# A nanobody at the surface of a DUF5067 protein

The target is a DUF5067 domain-containing protein from Actinomycetes, and the binder is a 126-residue nanobody. All structures and outcomes here are computed rather than measured, with each mutation judged by its modelled interface.

Target sequence: MTLKKKLGVAALAATLMLTGCSGAAATSTQPKPNETAVVEAPKTDMAVTTFKDKTLTTKDVVIKITDVKTIPVGEKGNEYGETPVIAFWYNTTNVSGREMDAMEWLVLFSAYQDNDPNVENELRVGLLPDDAFRQSQTAKIKKGGTVQNAVAYKLSDTTTPVKLVAATGLGSNEIGSMTFELK

Starting nanobody: QVQLVESGGGLVQPGGSLRLSCVASGFSFSSSIISLMGWFRQAPGKEREGLSRILLLGSGLTSYSDSVKGRFTISRDNAKNTVYLQMNSLKPEDTAVYYCARKELGTGPGFGFDYWGQGTQVTVSS

Predicted complex (target, then binder):
């Protein structure tokens, strides 16, 4: 199982340090750097664009996966679906201030099940798995703002782990991937 | 059948501008099927490079490669089934064949873009 290898990457800590600007934002007076020197995490270009520990960090956006569930047909969140789904709950934080909403996920992520020896099996996006987010899906996210959403993918089988791949939105530059076991 | 036809290429001097168009047929930008449209380029002897994409859902979220961000702008006109690439501040290294492409989300293999135009040549030289 490749999922366990991805959970131990220390780069998540660097990603969290980049997204932890709420603590730095609390210091709006712009004091001399000597009192802010307590931050020990190095700031490197490697932490600018990463997908590790359920968190995608780019210079424009931070997307953090907060929950992952498999939902059978007919259950809450998949009442009218045709197949079981894997559902992701996530927060989208607008870092750069460019126009975005929670649908940024669809631009940045693709999901796969490796159950065909000849082709990669990319999963189709399913119905909204959490009706609480129906209105917020297209709400514009202000710079520094965070909006919750959920997304589901139709499973092609119920045993093959799901590989979630993040890319810079142009297909040729994979940022990273994580594998999720089906329960 | 999906067809993508690019136009608007040509010869331009460094610092100039061009606007590329990609007219789609065989599907509607207003379809319930979620699609990405993208612009790519390929210079002689180089691998194809993704430049920009636009989500054909909601407000039309965009993204750009670092090589063109700030200089190139992707946009769409749903009524004309057309995607545009406004290219400003052109440089000799922007010389390439430019391609429009479409990806239907959740269909098909990895790298994802299923339908491609024939391309339009852009040449930036003094």
């Amino acid at each position: 199982m490749t999922l366990k290898k991805k959970l131990g990457v220390a780069a998540l800590a660097a990603t969290l340090m980049l997204t932890g600007c709420s603590g730095a934002a609390a210091t709006s007076t712009q004091p001399k750097p000597n009192e802010t020197a307590v931050v020990e995490a190095p700031k490197t270009d490697m932490a600018v664009t990463t997908f590790k520990d359920k968190t995608l960090t780019t210079k424009d956006v931070v997307i953090k996966i907060t929950d992952v569930k498999t939902i059978p047909v007919g259950e809450k969140g998949n009442e009218y679906g045709e197949t079981p789904v894997i559902a992701f709950w996530y927060n989208t934080t607008n870092v750069s201030g460019r126009e975005m909403d929670a649908m940024e996920w669809l631009v940045l992520f693709s999901a796969y099940q490796d159950n065909d020896p000849n082709v990669e099996n990319e999963l189709r996006v399913g119905l909204l798995p959490d009706d609480a987010f129906r209105q917020s899906q297209t709400a514009k996210i202000k710079k520094g703002g965070t909006v919750q959403n959920a997304v589901a993918y139709k499973l092609s089988d119920t045993t093959t782990p799901v590989k979630l791949v993040a890319a810079t939105g142009l297909g040729s530059n994979e940022i990273g991937s994580m594998t999720f076991e089906l329960k | 059948q999906v067809q993508l036809v690019e136009s608007g290429g040509g010869l331009v001097q460094p610092g100039g501008s061009l606007r590329l168009s990609c007219v789609a047929s065989g599907f509607s930008f207003s379809s319930s099927i979620i699609s990405l449209m993208g612009w790519f380029r390929q210079a002689p002897g180089k691998e194809r490079e993704g430049l920009s994409r636009i989500l054909l859902l909601g407000s039309g979220l965009t993204s750009y490669s670092d090589s063109v961000k700030g200089r190139f702008t992707i946009s769409r006109d749903n009524a004309k089934n057309t995607v545009y690439l406004q290219m400003n501040s052109l440089k000799p290294e922007d010389t390439a064949v430019y391609y429009c492409a479409r990806k239907e989300l959740g269909t098909g293999p990895g790298f994802g873009f299923d339908y491609w135009g024939q391309g339009t040549q852009v040449t930036v030289s003094s």

Numbering runs sequentially along each chain and follows no antibody scheme. The target's site centres on a helical stretch where hydrophobic M103, L106 and V107 surround acidic E104. Beside it lie a largely charged loop, R98 to D101, and a loop bearing G169 and L170. The starting nanobody, the first working design, meets this surface mainly through CDR2.

## CDR2 and CDR3 around the helix

The first variant combines R53M and S59K in CDR2 and underperforms in silico. Binder R53 rests against target V107, G169 and L170 and hydrogen-bonds to the G169 backbone, while binder S59 only grazes target E99 and D101. Methionine could not keep that hydrogen bond, but the variant has no reliably modelled pose, and the two effects cannot be separated.

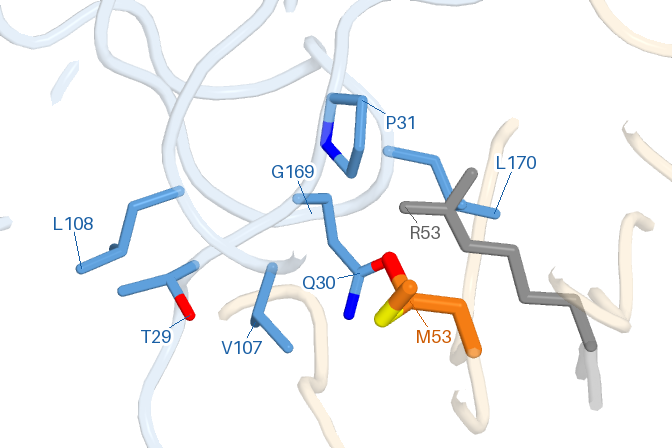
R53M, with the old side chain in gray, the new one in orange and target residues, including V107, G169 and L170, in blue. Throughout, dashed lines are the polar contacts of just the one model drawn; the text counts only contacts that most of the models share.

F111D, in CDR3, is also a poorer predicted binder. The phenylalanine has no consistent partner in the working design, and the aspartate variant cannot be placed with confidence, so contacts do not explain the loss.

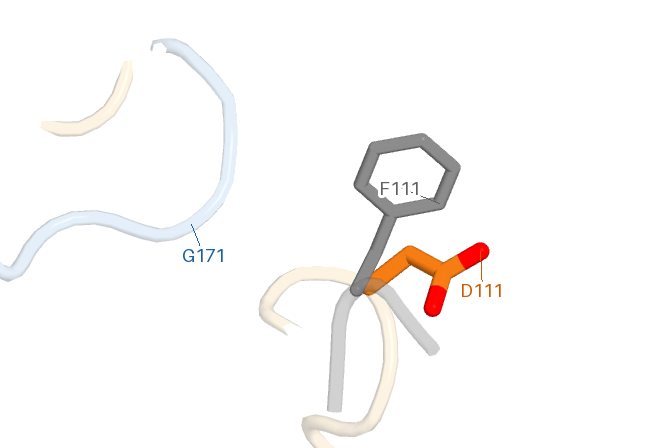
F111D near target G171, with the variant laid onto the earlier design's pose.

L61S in CDR2, together with L105I in CDR3, is predicted to boost binding greatly. Binder L61 lies against target M100, D101, M103 and E104, whereas serine hydrogen-bonds to the D101 backbone and to E104. Nearby, binder L55 gains contact with target M103, and binder S59 bonds through its backbone to target D101 and meets target K140. Binder residue 105 touches target L106 in either form. A small hydroxyl group plausibly suits this acidic spot better than leucine, although neither mutation is tested alone. Both enter the working design.

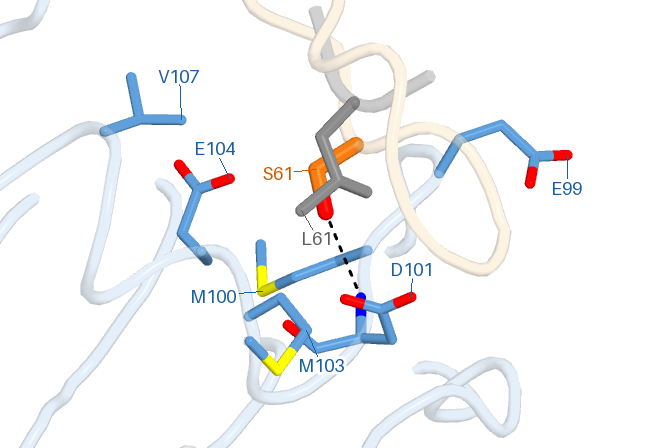
L61S among target M100, D101, M103 and E104.

With S61H, predicted binding falls sharply. The serine's bonds to target D101 and E104 give way to an uncertain pose. Histidine can also form hydrogen bonds, so its bulk is the likelier problem.

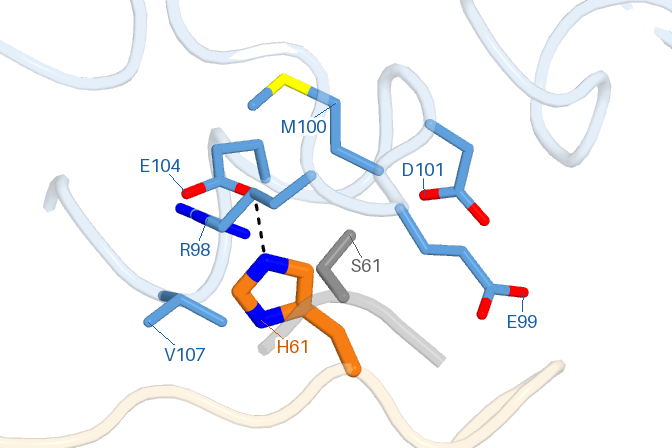
S61H beside target M100, D101 and E104.

G106T, in CDR3, underperforms the working design in silico. The glycine only brushes target E122 and R124, while threonine contacts target V125 and bonds through its backbone to target K154. The nanobody shifts, however, and despite other new contacts it loses a salt bridge between its R53 and target E104, as well as the bond from its S61 to the target D101 backbone. These losses may outweigh the gains.

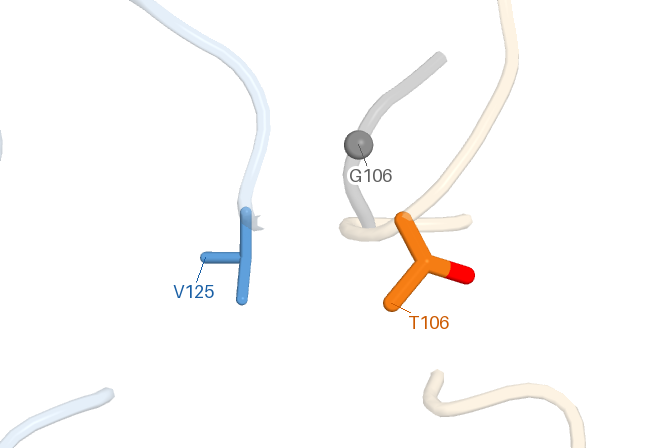
G106T near target V125, with the old binder laid onto the new pose.

## The charged loop and the flank of the helix

Pairing T62Y in CDR2 with F113H in CDR3 gives a far poorer predicted binder. The backbone of binder T62 hydrogen-bonds to target R98 and E99, whereas tyrosine merely leans on R98. Binder F113 skims target G169, and histidine finds no lasting partner. The pose moves and the salt bridge to target E104 is again lost, though either mutation could be responsible.

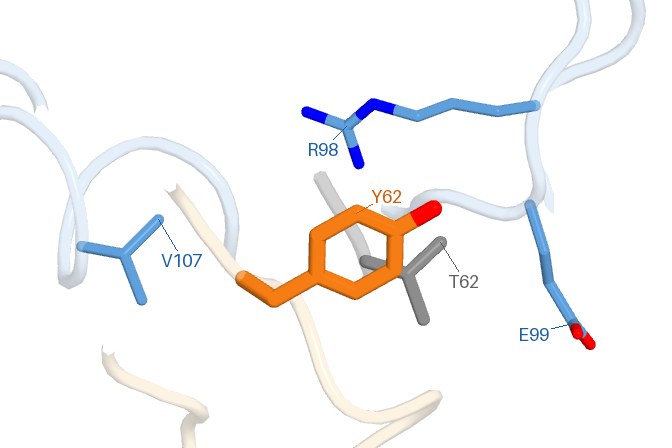
T62Y with target R98, E99 and V107.

I34Y, in CDR1, is predicted to diminish binding severely. Isoleucine scarcely reaches target L106, while tyrosine lies against both L106 and V125. In the altered pose, binder L36, R53 and S59 lose their respective interactions with target V107, E104 and K140. The larger ring appears to gain its contacts by displacing the rest of the interface.

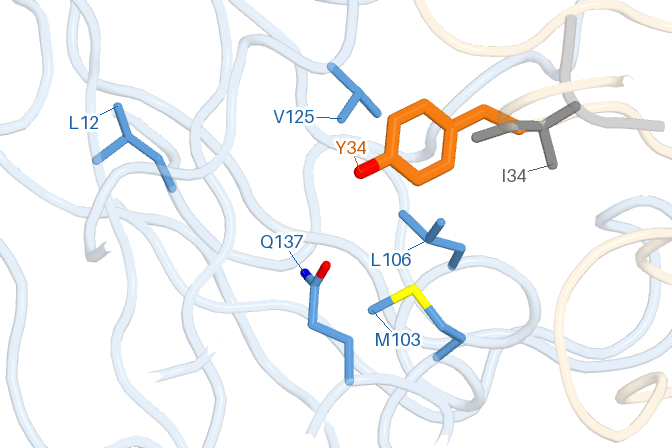
I34Y with target M103, L106 and V125.

The CDR2 variant S59N underperforms in silico. Asparagine retains the serine's hydrogen bonds to target D101 and adds one to the target T138 backbone. It gives up contact with target K140, however, and binder T62 loses its backbone pairing with target E99. The longer side chain may disturb the fit between the two loops.

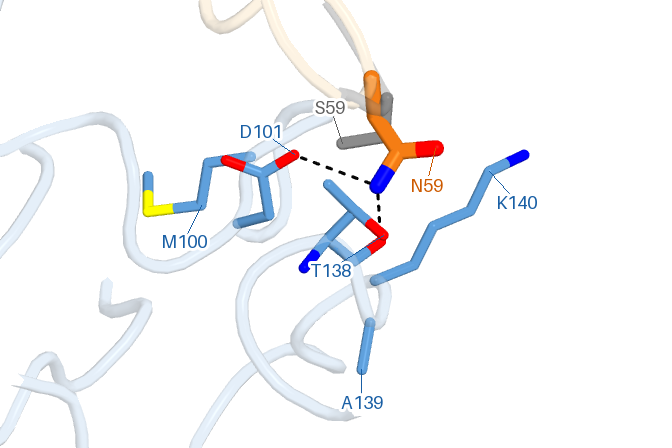
S59N among target D101, T138 and K140.

S59T with T62Y is likewise a poorer predicted binder. Threonine keeps target D101 and K140 as partners and adds E99 and M100, but the tyrosine again lacks the backbone bonds to target R98 and E99. The nanobody moves, breaking the salt bridge to target E104 and the bond from binder S61 to the target D101 backbone. T62Y is a plausible cause in both variants that carry it, although it is never isolated.

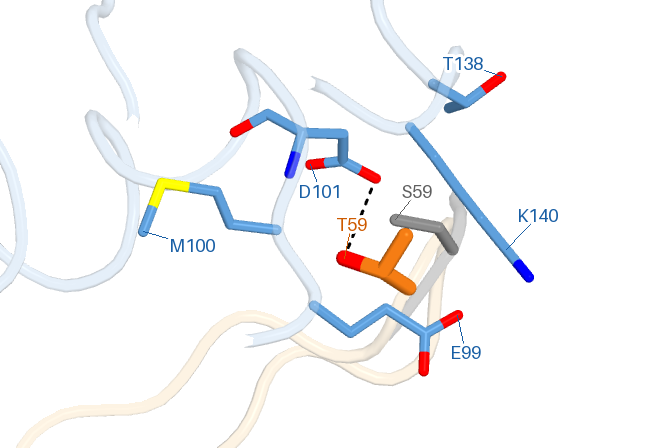
S59T among target E99, M100, D101 and K140.

## The G169 loop and its surroundings

R53Y outperforms the working design in silico and is carried forward. Arginine forms the salt bridge with target E104 but also sits near the positive charge of target R98. In a shifted pose, tyrosine hydrogen-bonds to E104 and covers target V107, G169 and L170, while binder S63 settles against target R98. A neutral ring with a polar tip probably serves both the acid and the hydrophobic patch without the repulsion.

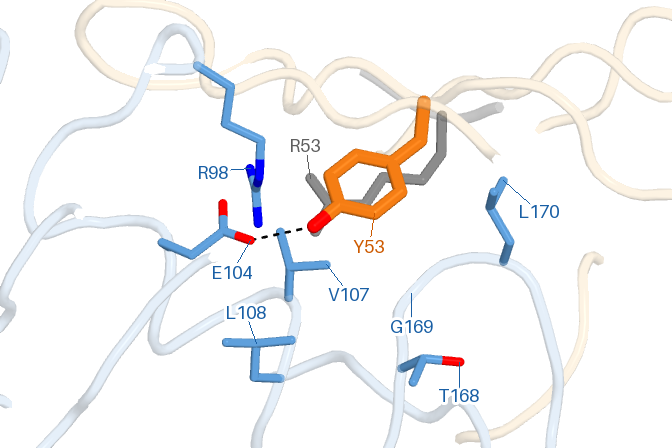
R53Y with target R98, E104, V107, G169 and L170.

F111D, made on this new background, is predicted to diminish binding greatly. Binder F111 now rests on target S172, and the aspartate variant again yields no dependable pose. Losing the ring may be costly, as may adding negative charge near target E120 and E122.

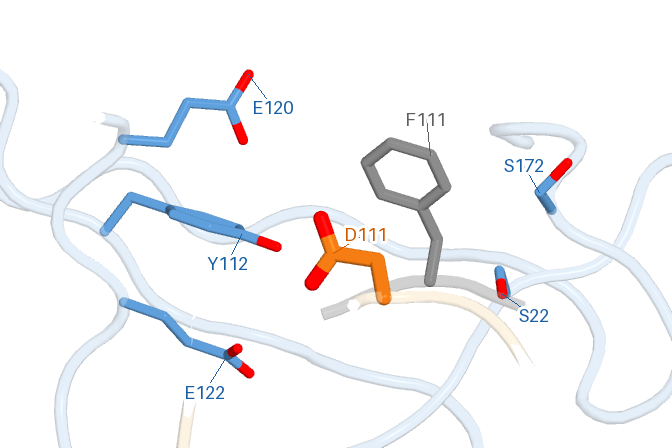
F111D near target Y112, E120, E122 and S172, with the variant laid onto the earlier design's pose.

F113Y makes a better predicted binder and joins the working design. Phenylalanine only grazes target G169 and L170. As the pose adjusts, tyrosine lies against G169 and hydrogen-bonds to its backbone. Glycine leaves its backbone accessible, which likely gives the added hydroxyl an easy partner.

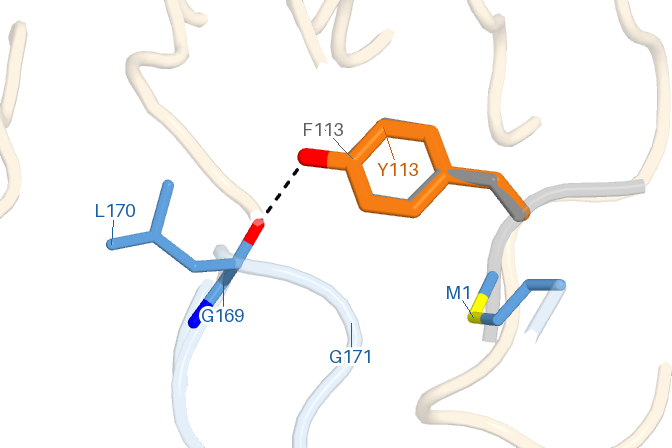
F113Y beside target G169, L170 and G171, with the old binder laid onto the new pose.

## The acidic patches facing CDR2 and CDR3

S61Y combined with G110R in CDR3 underperforms by a wide margin in silico. Binder S61 touches target M100 and hydrogen-bonds to target D101, while binder G110 has no stable contact. The variant's pose is too uncertain to interpret. Crowding at binder position 61 would agree with the histidine result, but the arginine may also contribute.

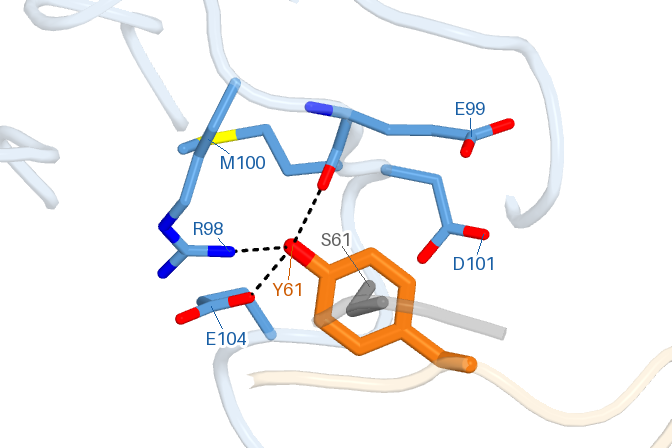
S61Y with target M100, D101 and E104.

S61A with F111R is predicted to diminish binding. Alanine still touches target M100 but loses the hydrogen bonds to target D101. Binder F111, by now against target V165 and A167, becomes an arginine that contacts target Y112 and forms a salt bridge with target E120. The pose changes, and the backbones of binder T107 and G108 release target E122. The new ion pair apparently cannot repay the combined losses.

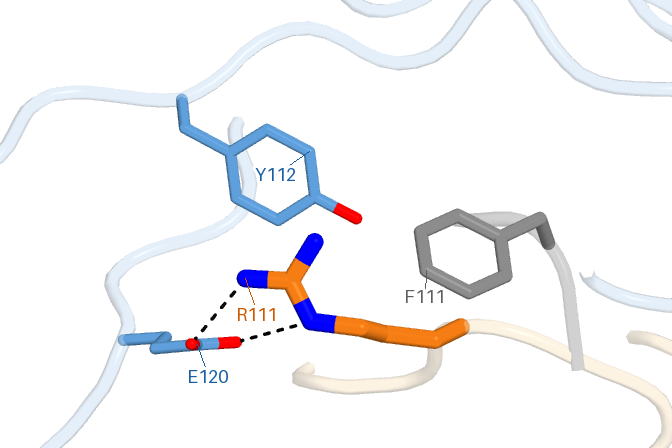
F111R near target Y112 and E120, with the old binder laid onto the new pose.

L36I in CDR1 plus G106F in CDR3 yields a poorer predicted binder. Either side chain at binder position 36 touches target V107. Phenylalanine reaches target R124 and V125, but the two CDR3 backbone bonds to target E122 disappear. Taken with G106T, this suggests that the loop benefits from glycine's small size or flexibility, although L36I may share the blame.

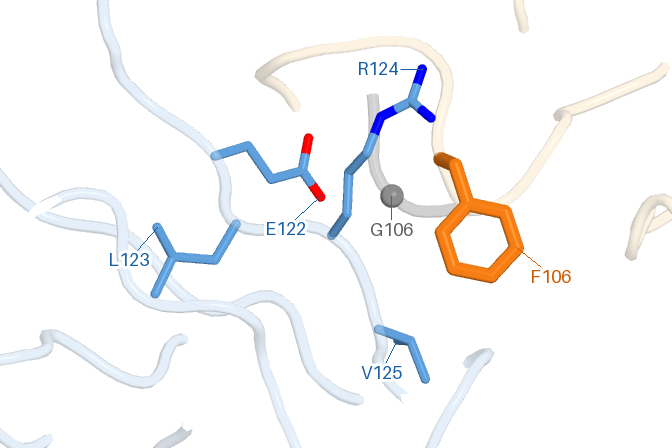
G106F beside target E122, R124 and V125.

The reversion Y53R underperforms in silico. Arginine recovers the salt bridge with target E104, but returns to the vicinity of target R98 and loses contact with target G169. The shifted nanobody also loses its S63 contact with target R98 and its CDR3 bonds to target E122. The preference for tyrosine thus holds on two backgrounds.

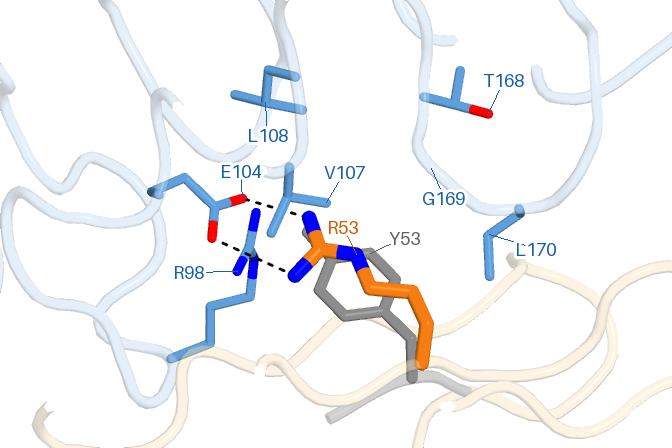
Y53R with target R98, E104, V107, G169 and L170.

## The interface as a whole

The best design of the series carries R53Y, L61S, L105I and F113Y. It is a far better predicted binder than the start, and its interface is modelled with confidence.

Final nanobody: QVQLVESGGGLVQPGGSLRLSCVASGFSFSSSIISLMGWFRQAPGKEREGLSYILLLGSGSTSYSDSVKGRFTISRDNAKNTVYLQMNSLKPEDTAVYYCARKEIGTGPGFGYDYWGQGTQVTVSS

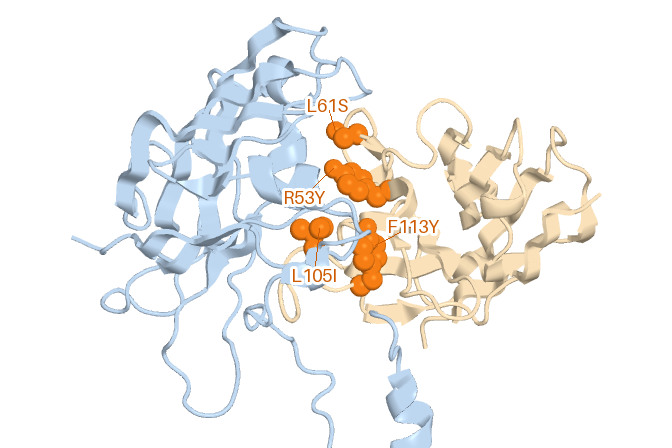
The whole final complex, with the target in pale blue, the binder in pale orange and the side chains that differ from the start as orange spheres.

The predictions favor a binder that meets the target's charged loop with small polar residues and backbone hydrogen bonds. Serines at binder positions 59 and 61 engage target D101, and binder T62 pairs with target R98 and E99. Aliphatic side chains at binder positions 36, 55, 57 and 105 cover target M103, L106 and V107. Tyrosines at binder positions 53 and 113 lie against the target's G169 loop, bonding to target E104 and the G169 backbone respectively. In CDR3, phenylalanine at 111 suits target V165 and A167, and glycine at 106 seems to let the neighbouring backbone reach target E122.

The predictions disfavor bulky side chains at binder positions 34 and 61, larger replacements at 59 and 106, charge at 53 and 111, and possibly tyrosine at 62. On this surface, an added contact tends not to help when it costs the existing hydrogen bonds to the target's loops.